# Fitting a helical minibinder to a Clostridium GatB/YqeY protein

A surface that mixes charged and nonpolar groups poses a chemical problem for a binder. Covering the nonpolar groups is favorable, but any charge stripped of water along the way needs a new partner. The site studied here, on a GatB/YqeY domain-containing protein from Clostridium, was such a surface, with acidic, polar and hydrophobic side chains set close together on helices. All structures and binding effects described here were computed, not measured.

Target sequence: MLKDTIKNDMVKAMKEKNKVILTAIRTLNADIKYKELDLKKELEDIEVIGVIEKTIKQLKETLEFAVQANDETTINETKTVIEFFTGYMPKQLTDEEAKKVIEDTLKENSIESKADMGKAMQIVMAKLKGQYEGKKISGIVSQILK

Starting minibinder, 72 residues: GAQELVRQIYPLIREARRKLRASPPSGRIRRLRRAYRIARIFVRWKVAMGSLEIPLLEFLKQKLIEILRALQ

Co-folded model of the target and the binder:
């Protein structure tokens, strides 16, 4: 369970007195907790990956802000946290790798028609969660389906 | 000092949130909501880390004022 891994990493950061990582994990846990309250369920790994992905995207935007402010400490800390959270993400796919996975996934599930576009997106999005940019997936699926 | 700037920043965050929640969706409002979210997350991060420098806090305050001005 990814939540268990994050919990263990929090304990490790506490023992190592790693304030940057500890603060990052505390912030991530708060976001997970809010999402669990909102959905009224415990998050599964795929949903936790989604929270982390959103957090990484936001931190990359915050990095731009730190550069504008010439805050070298924040730049370095933010880069450290981005790298740490990226370690929880599954392997990132190139455009060619993602296209092949999408093609194989659709073939394995016998999805050939745009009439099944909704089902196709559900299955492919779940398969590629955290590995490829979601906006690009719909374009590729549309190109494949007839 | 730094703590006074933080006290000034939080009301700006609350007011920007209120106005954005009251605003109909548009491309402009979407961009302002993104700017607000980035500033809010940045403030939350800096307070958590304890790295509160006056020039940085003044920069954040000015960005929030710009967002509020655009929401008038």
């Amino acid at each position: 369970m990814l939540k268990d891994t994050i919990k263990n990493d929090m304990v490790k950061a506490m023992k190592e007195k790693n304030k940057v990582i500890l603060t990052a994990i505390r912030t991530l846990n708060a976001d997970i907790k809010y999402k669990e309250l909102d959905l009224k369920k415990e998050l599964e790994d795929i949903e936790v990956i989604g929270v982390i992905e959103k957090t990484i995207k936001q931190l990359k935007e915050t990095l731009e802000f730190a550069v504008q402010a010439n805050d070298e400490t924040t730049i370095n800390e933010t880069k450290t946290v981005i790298e740490f959270f990226t370690g929880y993400m599954p392997k990132q796919l190139t455009d060619e790798e993602a296209k092949k996975v999408i093609e194989d996934t659709l073939k394995e599930n016998s999805i050939e028609s745009k009439a099944d576009m909704g089902k196709a997106m559900q299955i492919v999005m779940a398969k590629l969660k955290g590995q490829y940019e979601g906006k690009k997936i719909s374009g590729i699926v549309s190109q494949i389906l007839k | 000092g730094a703590q006074e700037l933080v006290r000034q920043i939080y009301p700006l965050i609350r007011e920007a949130r209120r106005k954005l929640r009251a605003s109909p969706p548009s491309g402009r409002i979407r961009r302002l909501r993104r700017a607000y979210r980035i500033a809010r997350i940045f403030v939350r991060w800096k307070v958590a880390m304890g790295s509160l420098e006056i020039p940085l806090l003044e920069f954040l305050k000015q960005k929030l004022i710009e967002i509020l001005r655009a929401l008038q």

The binder met the target mainly through its second helix, with further contacts from its third. Each variant was compared with the baseline, meaning the best design up to that point.

## Along the binder's second helix

The first variant carried I38->Q, replacing a binder isoleucine that rested against target E61. Predicted affinity was essentially unchanged, and the starting design remained the baseline. The glutamine still lay against E61 and added a hydrogen bond to target E64. A new hydrogen bond is often an even trade, because both partners give up bonds to water, and that may have been the case here.

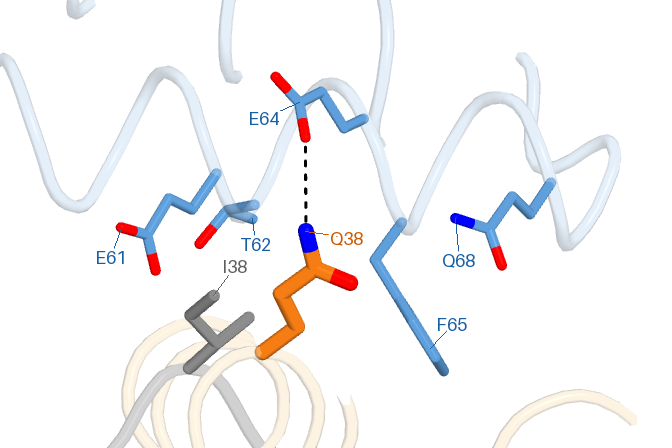
Binder I38->Q, with the old side chain in gray, the new one in orange, and target E61, T62, E64, F65 and Q68 in blue. Throughout, dashed lines are the polar contacts of just the one model drawn; some don't hold up in repeat predictions, and the text doesn't count them.

Binder R37, changed in R37->P, had no consistent contact with the target. The substitution was predicted to weaken binding and was not kept. The variant could not be placed reliably on the target. Proline lacks the backbone amide hydrogen that helical bonding requires, so it probably disturbed the helix that presented the neighboring contact residues.

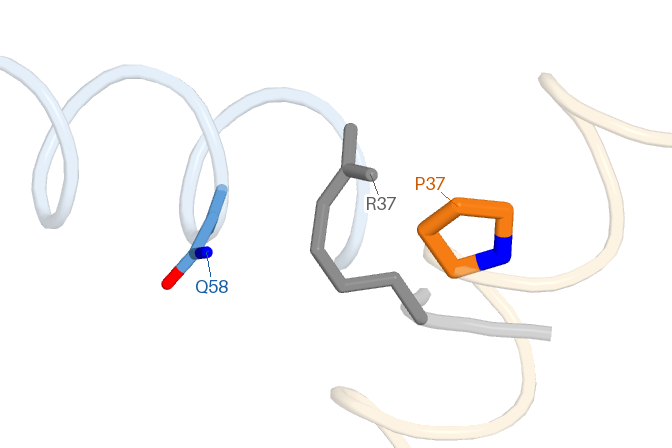
Binder R37->P, shown with target Q58.

W45->T exchanged a binder tryptophan that lay against target A24 and V81 for a threonine. The result was a predicted loss of affinity, so the tryptophan stayed. No dependable bound arrangement emerged for this variant. A plausible explanation is that the short threonine could not cover the nonpolar surface spanned by an indole ring.

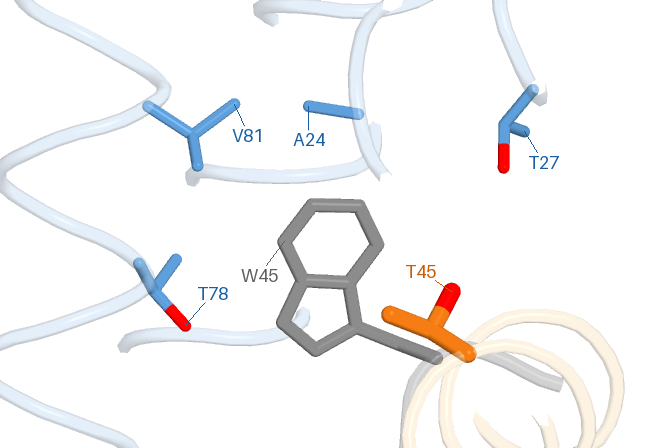
Binder W45->T among target A24, T27, T78 and V81.

One turn farther along, M49->N altered a binder methionine that touched target V20 and T23. This was expected to reduce affinity, and the baseline was retained. The modelled complex was too uncertain to assign new contacts. Asparagine is shorter and much more polar than methionine, which likely made it a poor partner for the methyl groups of valine and threonine.

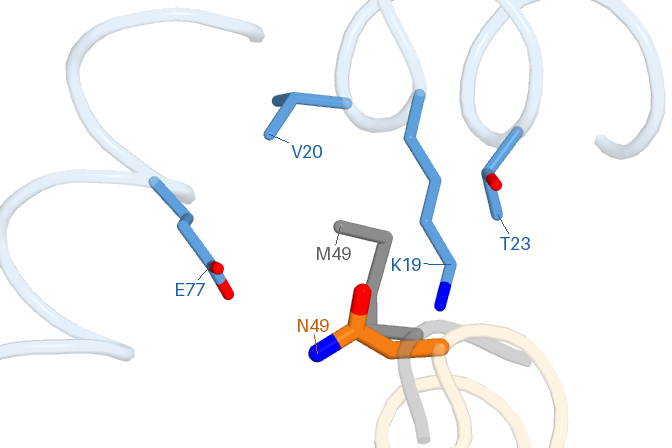
Binder M49->N, overlaid on the earlier design's pose, with target K19, V20, T23 and E77.

In R34->L, leucine replaced a binder arginine that formed a salt bridge with target E61. The substitution was predicted to be damaging and was set aside. The binder's position on the target became uncertain. Leucine has neither the charge nor the reach of arginine, so the loss of attraction to this acidic patch was a reasonable suspect.

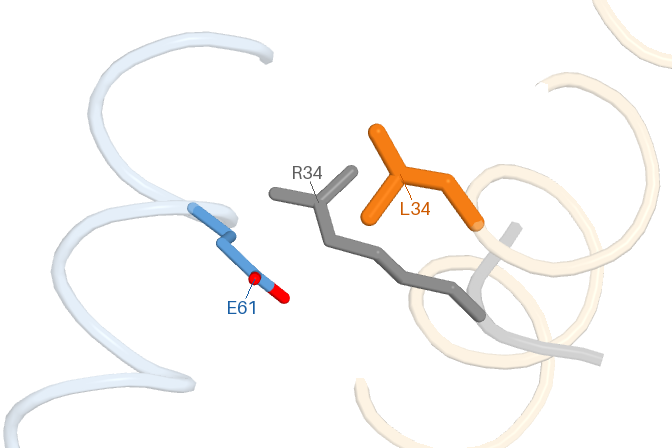
Binder R34->L beside target E61.

I38->K put a positive charge where the binder's isoleucine leaned on target E61. It was predicted to be tolerated, with no advantage over the baseline. The lysine formed a salt bridge with target E64 in place of the packing on E61, while binder M49 lost contact with target V20. The new charge pair may simply have offset the packing given up.

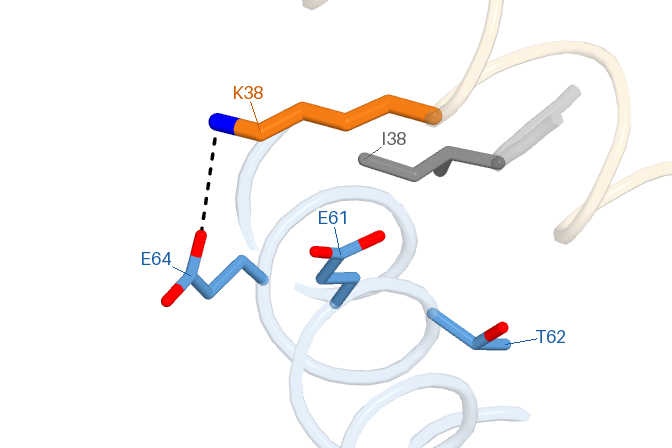
Binder I38->K with target E61, T62 and E64.

## The middle of the second helix

I41->A trimmed a binder isoleucine that sat against target Q58 down to a methyl group. This brought a large predicted gain in affinity, and the variant became the baseline. The alanine nestled against target E61 and T62, and it formed a backbone hydrogen bond with T62. Nearby, binder R34 gained a salt bridge with target E64, and binder I38 gained packing against target E64 and F65. Some contacts were lost, as binder F42 left target T62 and binder W45 left target A24.

The spread of these changes suggested that the branched isoleucine had been propping the helices apart, and that alanine let them settle together. A side chain can touch the target and still obstruct a better fit.

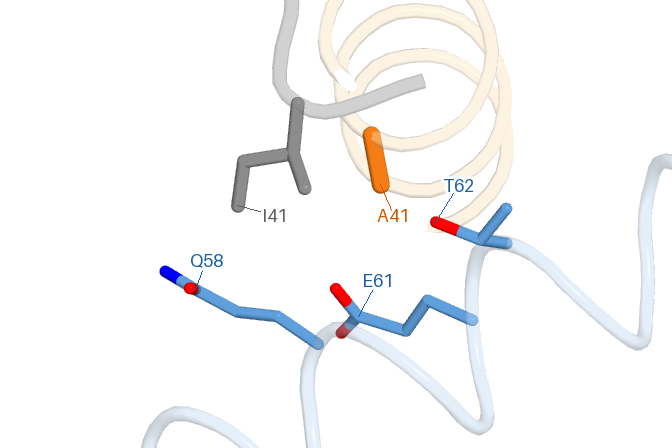
Binder I41->A facing target Q58, E61 and T62.

With A41 carried forward, F42->Y added a hydroxyl to a binder ring that lay among target F65, A66, D71 and T74. The substitution was predicted to strengthen binding, making I41->A + F42->Y the new baseline. Tyrosine preserved all of that packing and formed a hydrogen bond to D71, a loop residue of the target. The likely benefit was that a ring already held beside a carboxylate could now offer it a polar partner without sacrificing nonpolar contact.

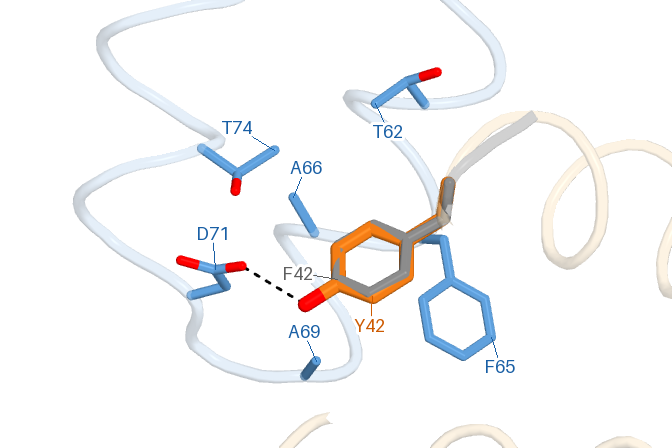
Binder F42->Y surrounded by target T62, F65, A66, A69, D71 and T74.

## Around target F65

In this baseline, binder I38 touched target E61, E64 and F65, giving I38->Q a different setting from before. No appreciable change in affinity was predicted, and isoleucine was retained. Glutamine kept the same neighbors and formed hydrogen bonds to target E64 and Q68, while binder R37 no longer sat near the like charge of target K57. These changes looked favorable on paper, but the cost of taking polar groups out of water may have cancelled them.

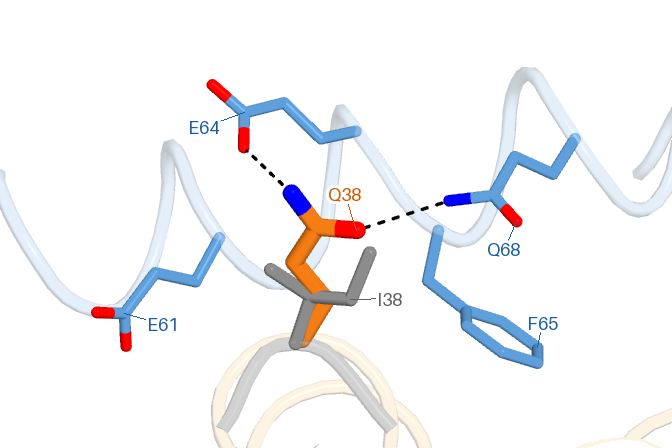
Binder I38->Q alongside target E61, E64, F65 and Q68.

On the binder's third helix, F59->M replaced a ring that covered target F65, Q68 and A69. Binding was expected to stay about the same, so the baseline did too. Methionine reached only A69, and binder A39 also lost its contact with target F65. That this packing could go with little predicted effect suggested that the ring had contributed little to begin with.

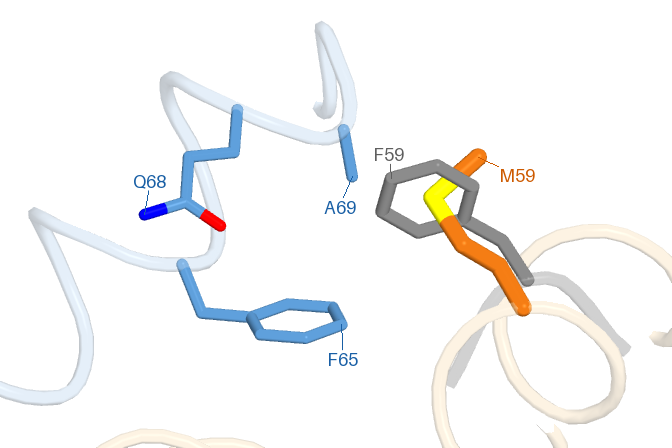
Binder F59->M near target F65, Q68 and A69.

L60->A shortened the adjacent binder leucine, which also rested on target F65. The substitution was predicted to be neutral and was not adopted. Alanine still touched F65, and binder W45 picked up a contact with target T74. The rest of the leucine side chain was apparently dispensable for the modelled interface.

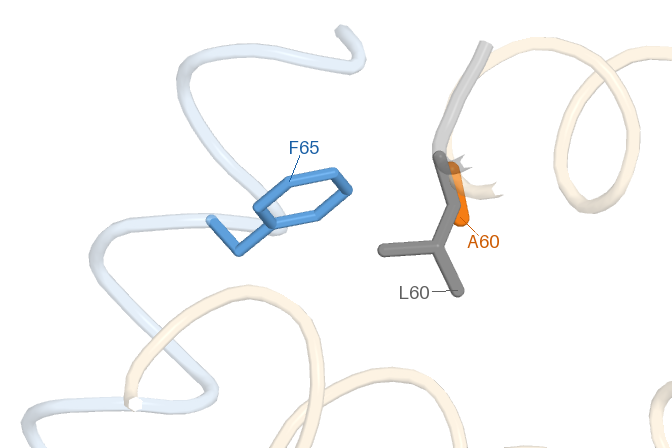
Binder L60->A next to target F65.

## From the target's acidic patch to its loop

Y42->N placed a small amide where the binder's tyrosine had packed among target F65, A66, D71 and T74 and hydrogen-bonded to D71. A large predicted loss followed, and tyrosine was kept. Asparagine only grazed target T62, F65 and T74. Farther along the helix, binder R34 switched its salt bridge from target E64 to E61, binder I38 lost contact with E64, and binder R37 moved away from target K57. Although asparagine can form hydrogen bonds, it was probably too short to fill the ring's space or reach D71.

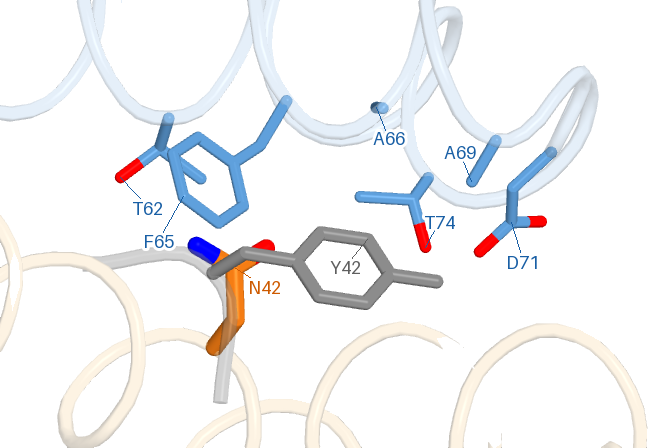
Binder Y42->N with target T62, F65, A66, A69, D71 and T74.

I38->M offered a flexible, unbranched side chain in place of the binder isoleucine lying across target E61, E64 and F65. Predicted binding was on a par with the baseline, which stood. Methionine met the same target residues, implying that this spot did not demand one exact shape.

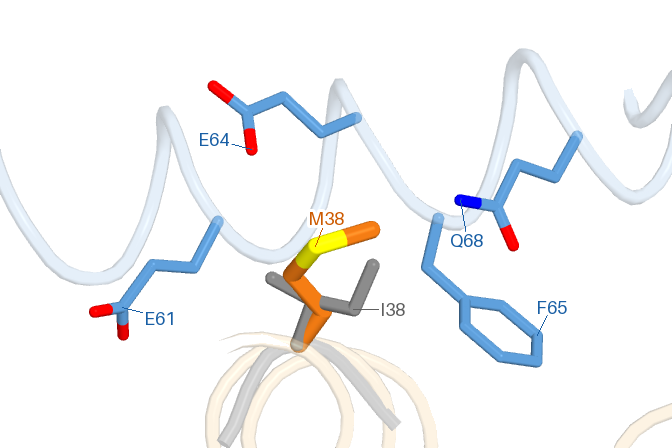
Binder I38->M opposite target E61, E64, F65 and Q68.

I38->V took one carbon off that same binder side chain, still in contact with target E61, E64 and F65. The change was predicted to be tolerated without benefit and was not carried forward. Valine maintained the packing, and binder R34 gained a salt bridge with target E61. The shorter branch appeared sufficient, though the contacts did not explain why the added salt bridge brought no predicted gain.

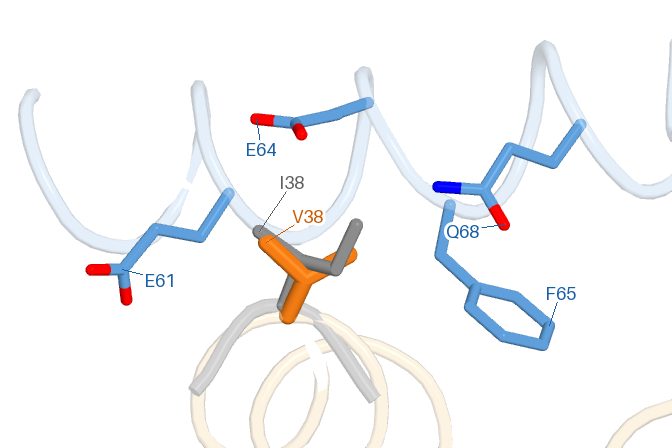
Binder I38->V beside target E61, E64, F65 and Q68.

In Y42->R, a long, positively charged side chain replaced the binder ring that contacted target F65, A66 and T74 and bonded to target D71. This was expected to reduce affinity sharply, leaving the baseline in place. No trustworthy placement of the binder was obtained, so new contacts could not be read. Arginine can pair with aspartate in principle, but its flexible chain and strongly hydrated tip were probably poor substitutes for a rigid aromatic ring.

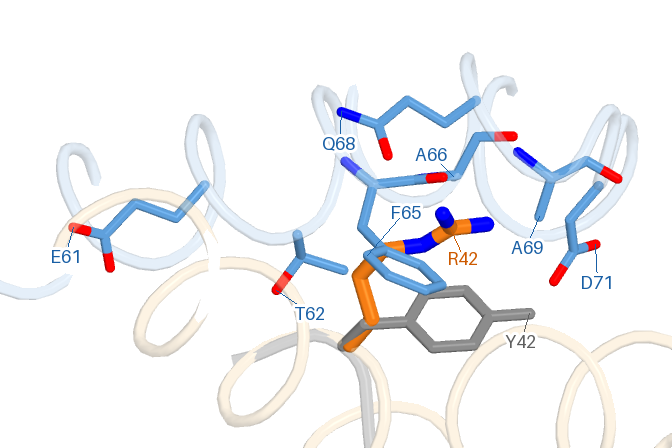
Binder Y42->R, overlaid on the earlier design's pose, with target E61, T62, F65, A66, Q68, A69 and D71.

F59->Q put a polar amide in place of the binder ring resting on target F65, Q68 and A69. It was predicted to leave affinity about level and was not kept. Like methionine at this position, glutamine touched only A69, and binder A39 lost contact with target F65, again suggesting that this ring was dispensable.

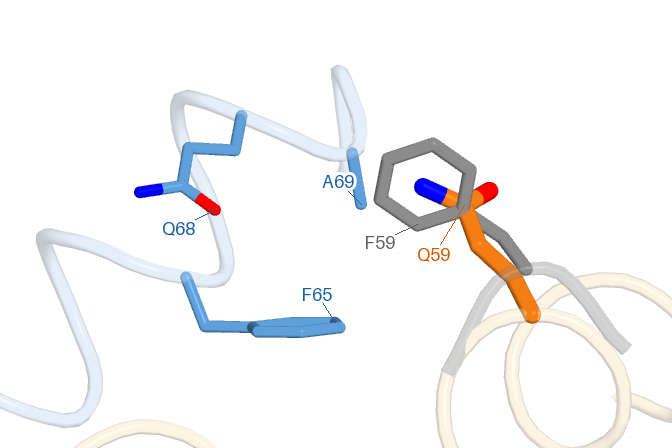
Binder F59->Q near target F65, Q68 and A69.

I38->K was then made in the baseline carrying A41 and Y42, where the binder's isoleucine spanned target E61, E64 and F65. It produced neither a predicted gain nor a predicted loss, and isoleucine stayed. Lysine held those contacts and formed a salt bridge with E64, while binder W45 gained packing on target V81. Binder R34, however, lost its own bridge to E64, so one positive residue may merely have taken over from another.

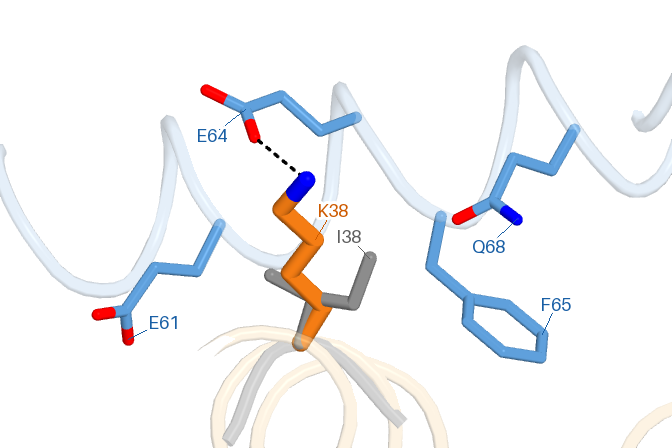
Binder I38->K with target E61, E64, F65 and Q68.

Y42->A removed both the binder ring that lay among target F65, A66, D71 and T74 and the hydroxyl that bonded to D71. The substitution was predicted to be severely damaging and was discarded. Alanine touched target T62 and F65, and the binder shifted. Its A41 now met target Q58, its R44 paired with target D31, and its W45 lay on target T27. Binder R34 and I38 both lost target E64, and binder R37 left the vicinity of target K57. The ring had probably helped to fix the position of the whole helix.

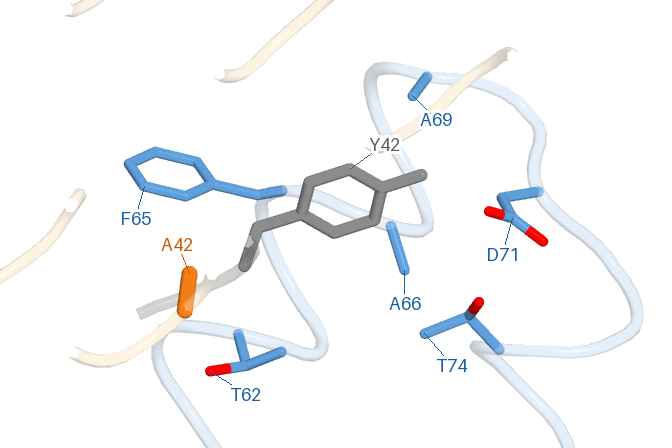
Binder Y42->A amid target T62, F65, A66, A69, D71 and T74.

## The interface as a whole

The best design was I41->A + F42->Y, with a confidently modelled interface and a large predicted gain over the start.

Its sequence: GAQELVRQIYPLIREARRKLRASPPSGRIRRLRRAYRIARAYVRWKVAMGSLEIPLLEFLKQKLIEILRALQ

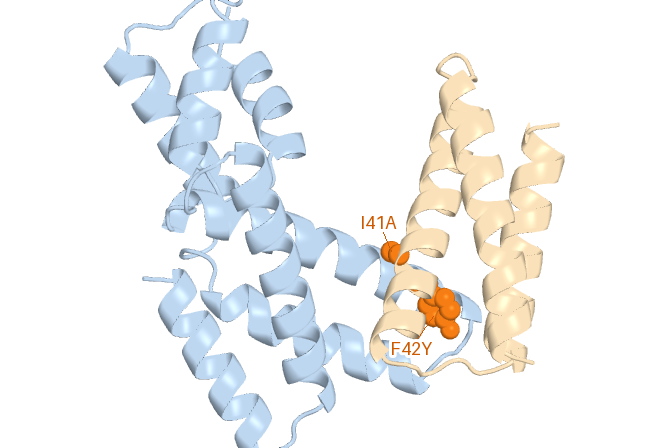
The whole final complex, with the target in pale blue, the binder in pale orange and the side chains that differ from the start as orange spheres.

The predictions favored an interface carried by the binder's second helix, with a small side chain at position 41 against target E61 and T62, and an aromatic ring at position 42 among target F65, A66 and T74. Tyrosine was preferred there, probably for its hydrogen bond to target D71. They also favored keeping binder R34 near the target's glutamates, along with the large hydrophobic side chains of binder W45 and M49, although each was tested by only one substitution in the starting design.

Binder position 38 accepted nonpolar, polar and positive side chains alike, and positions 59 and 60 tolerated smaller ones. What the predictions argued against was isoleucine's bulk at binder position 41, a small or charged replacement for the ring at 42, short polar residues at 45 or 49, a nonpolar replacement at 34, and proline within the contact helix.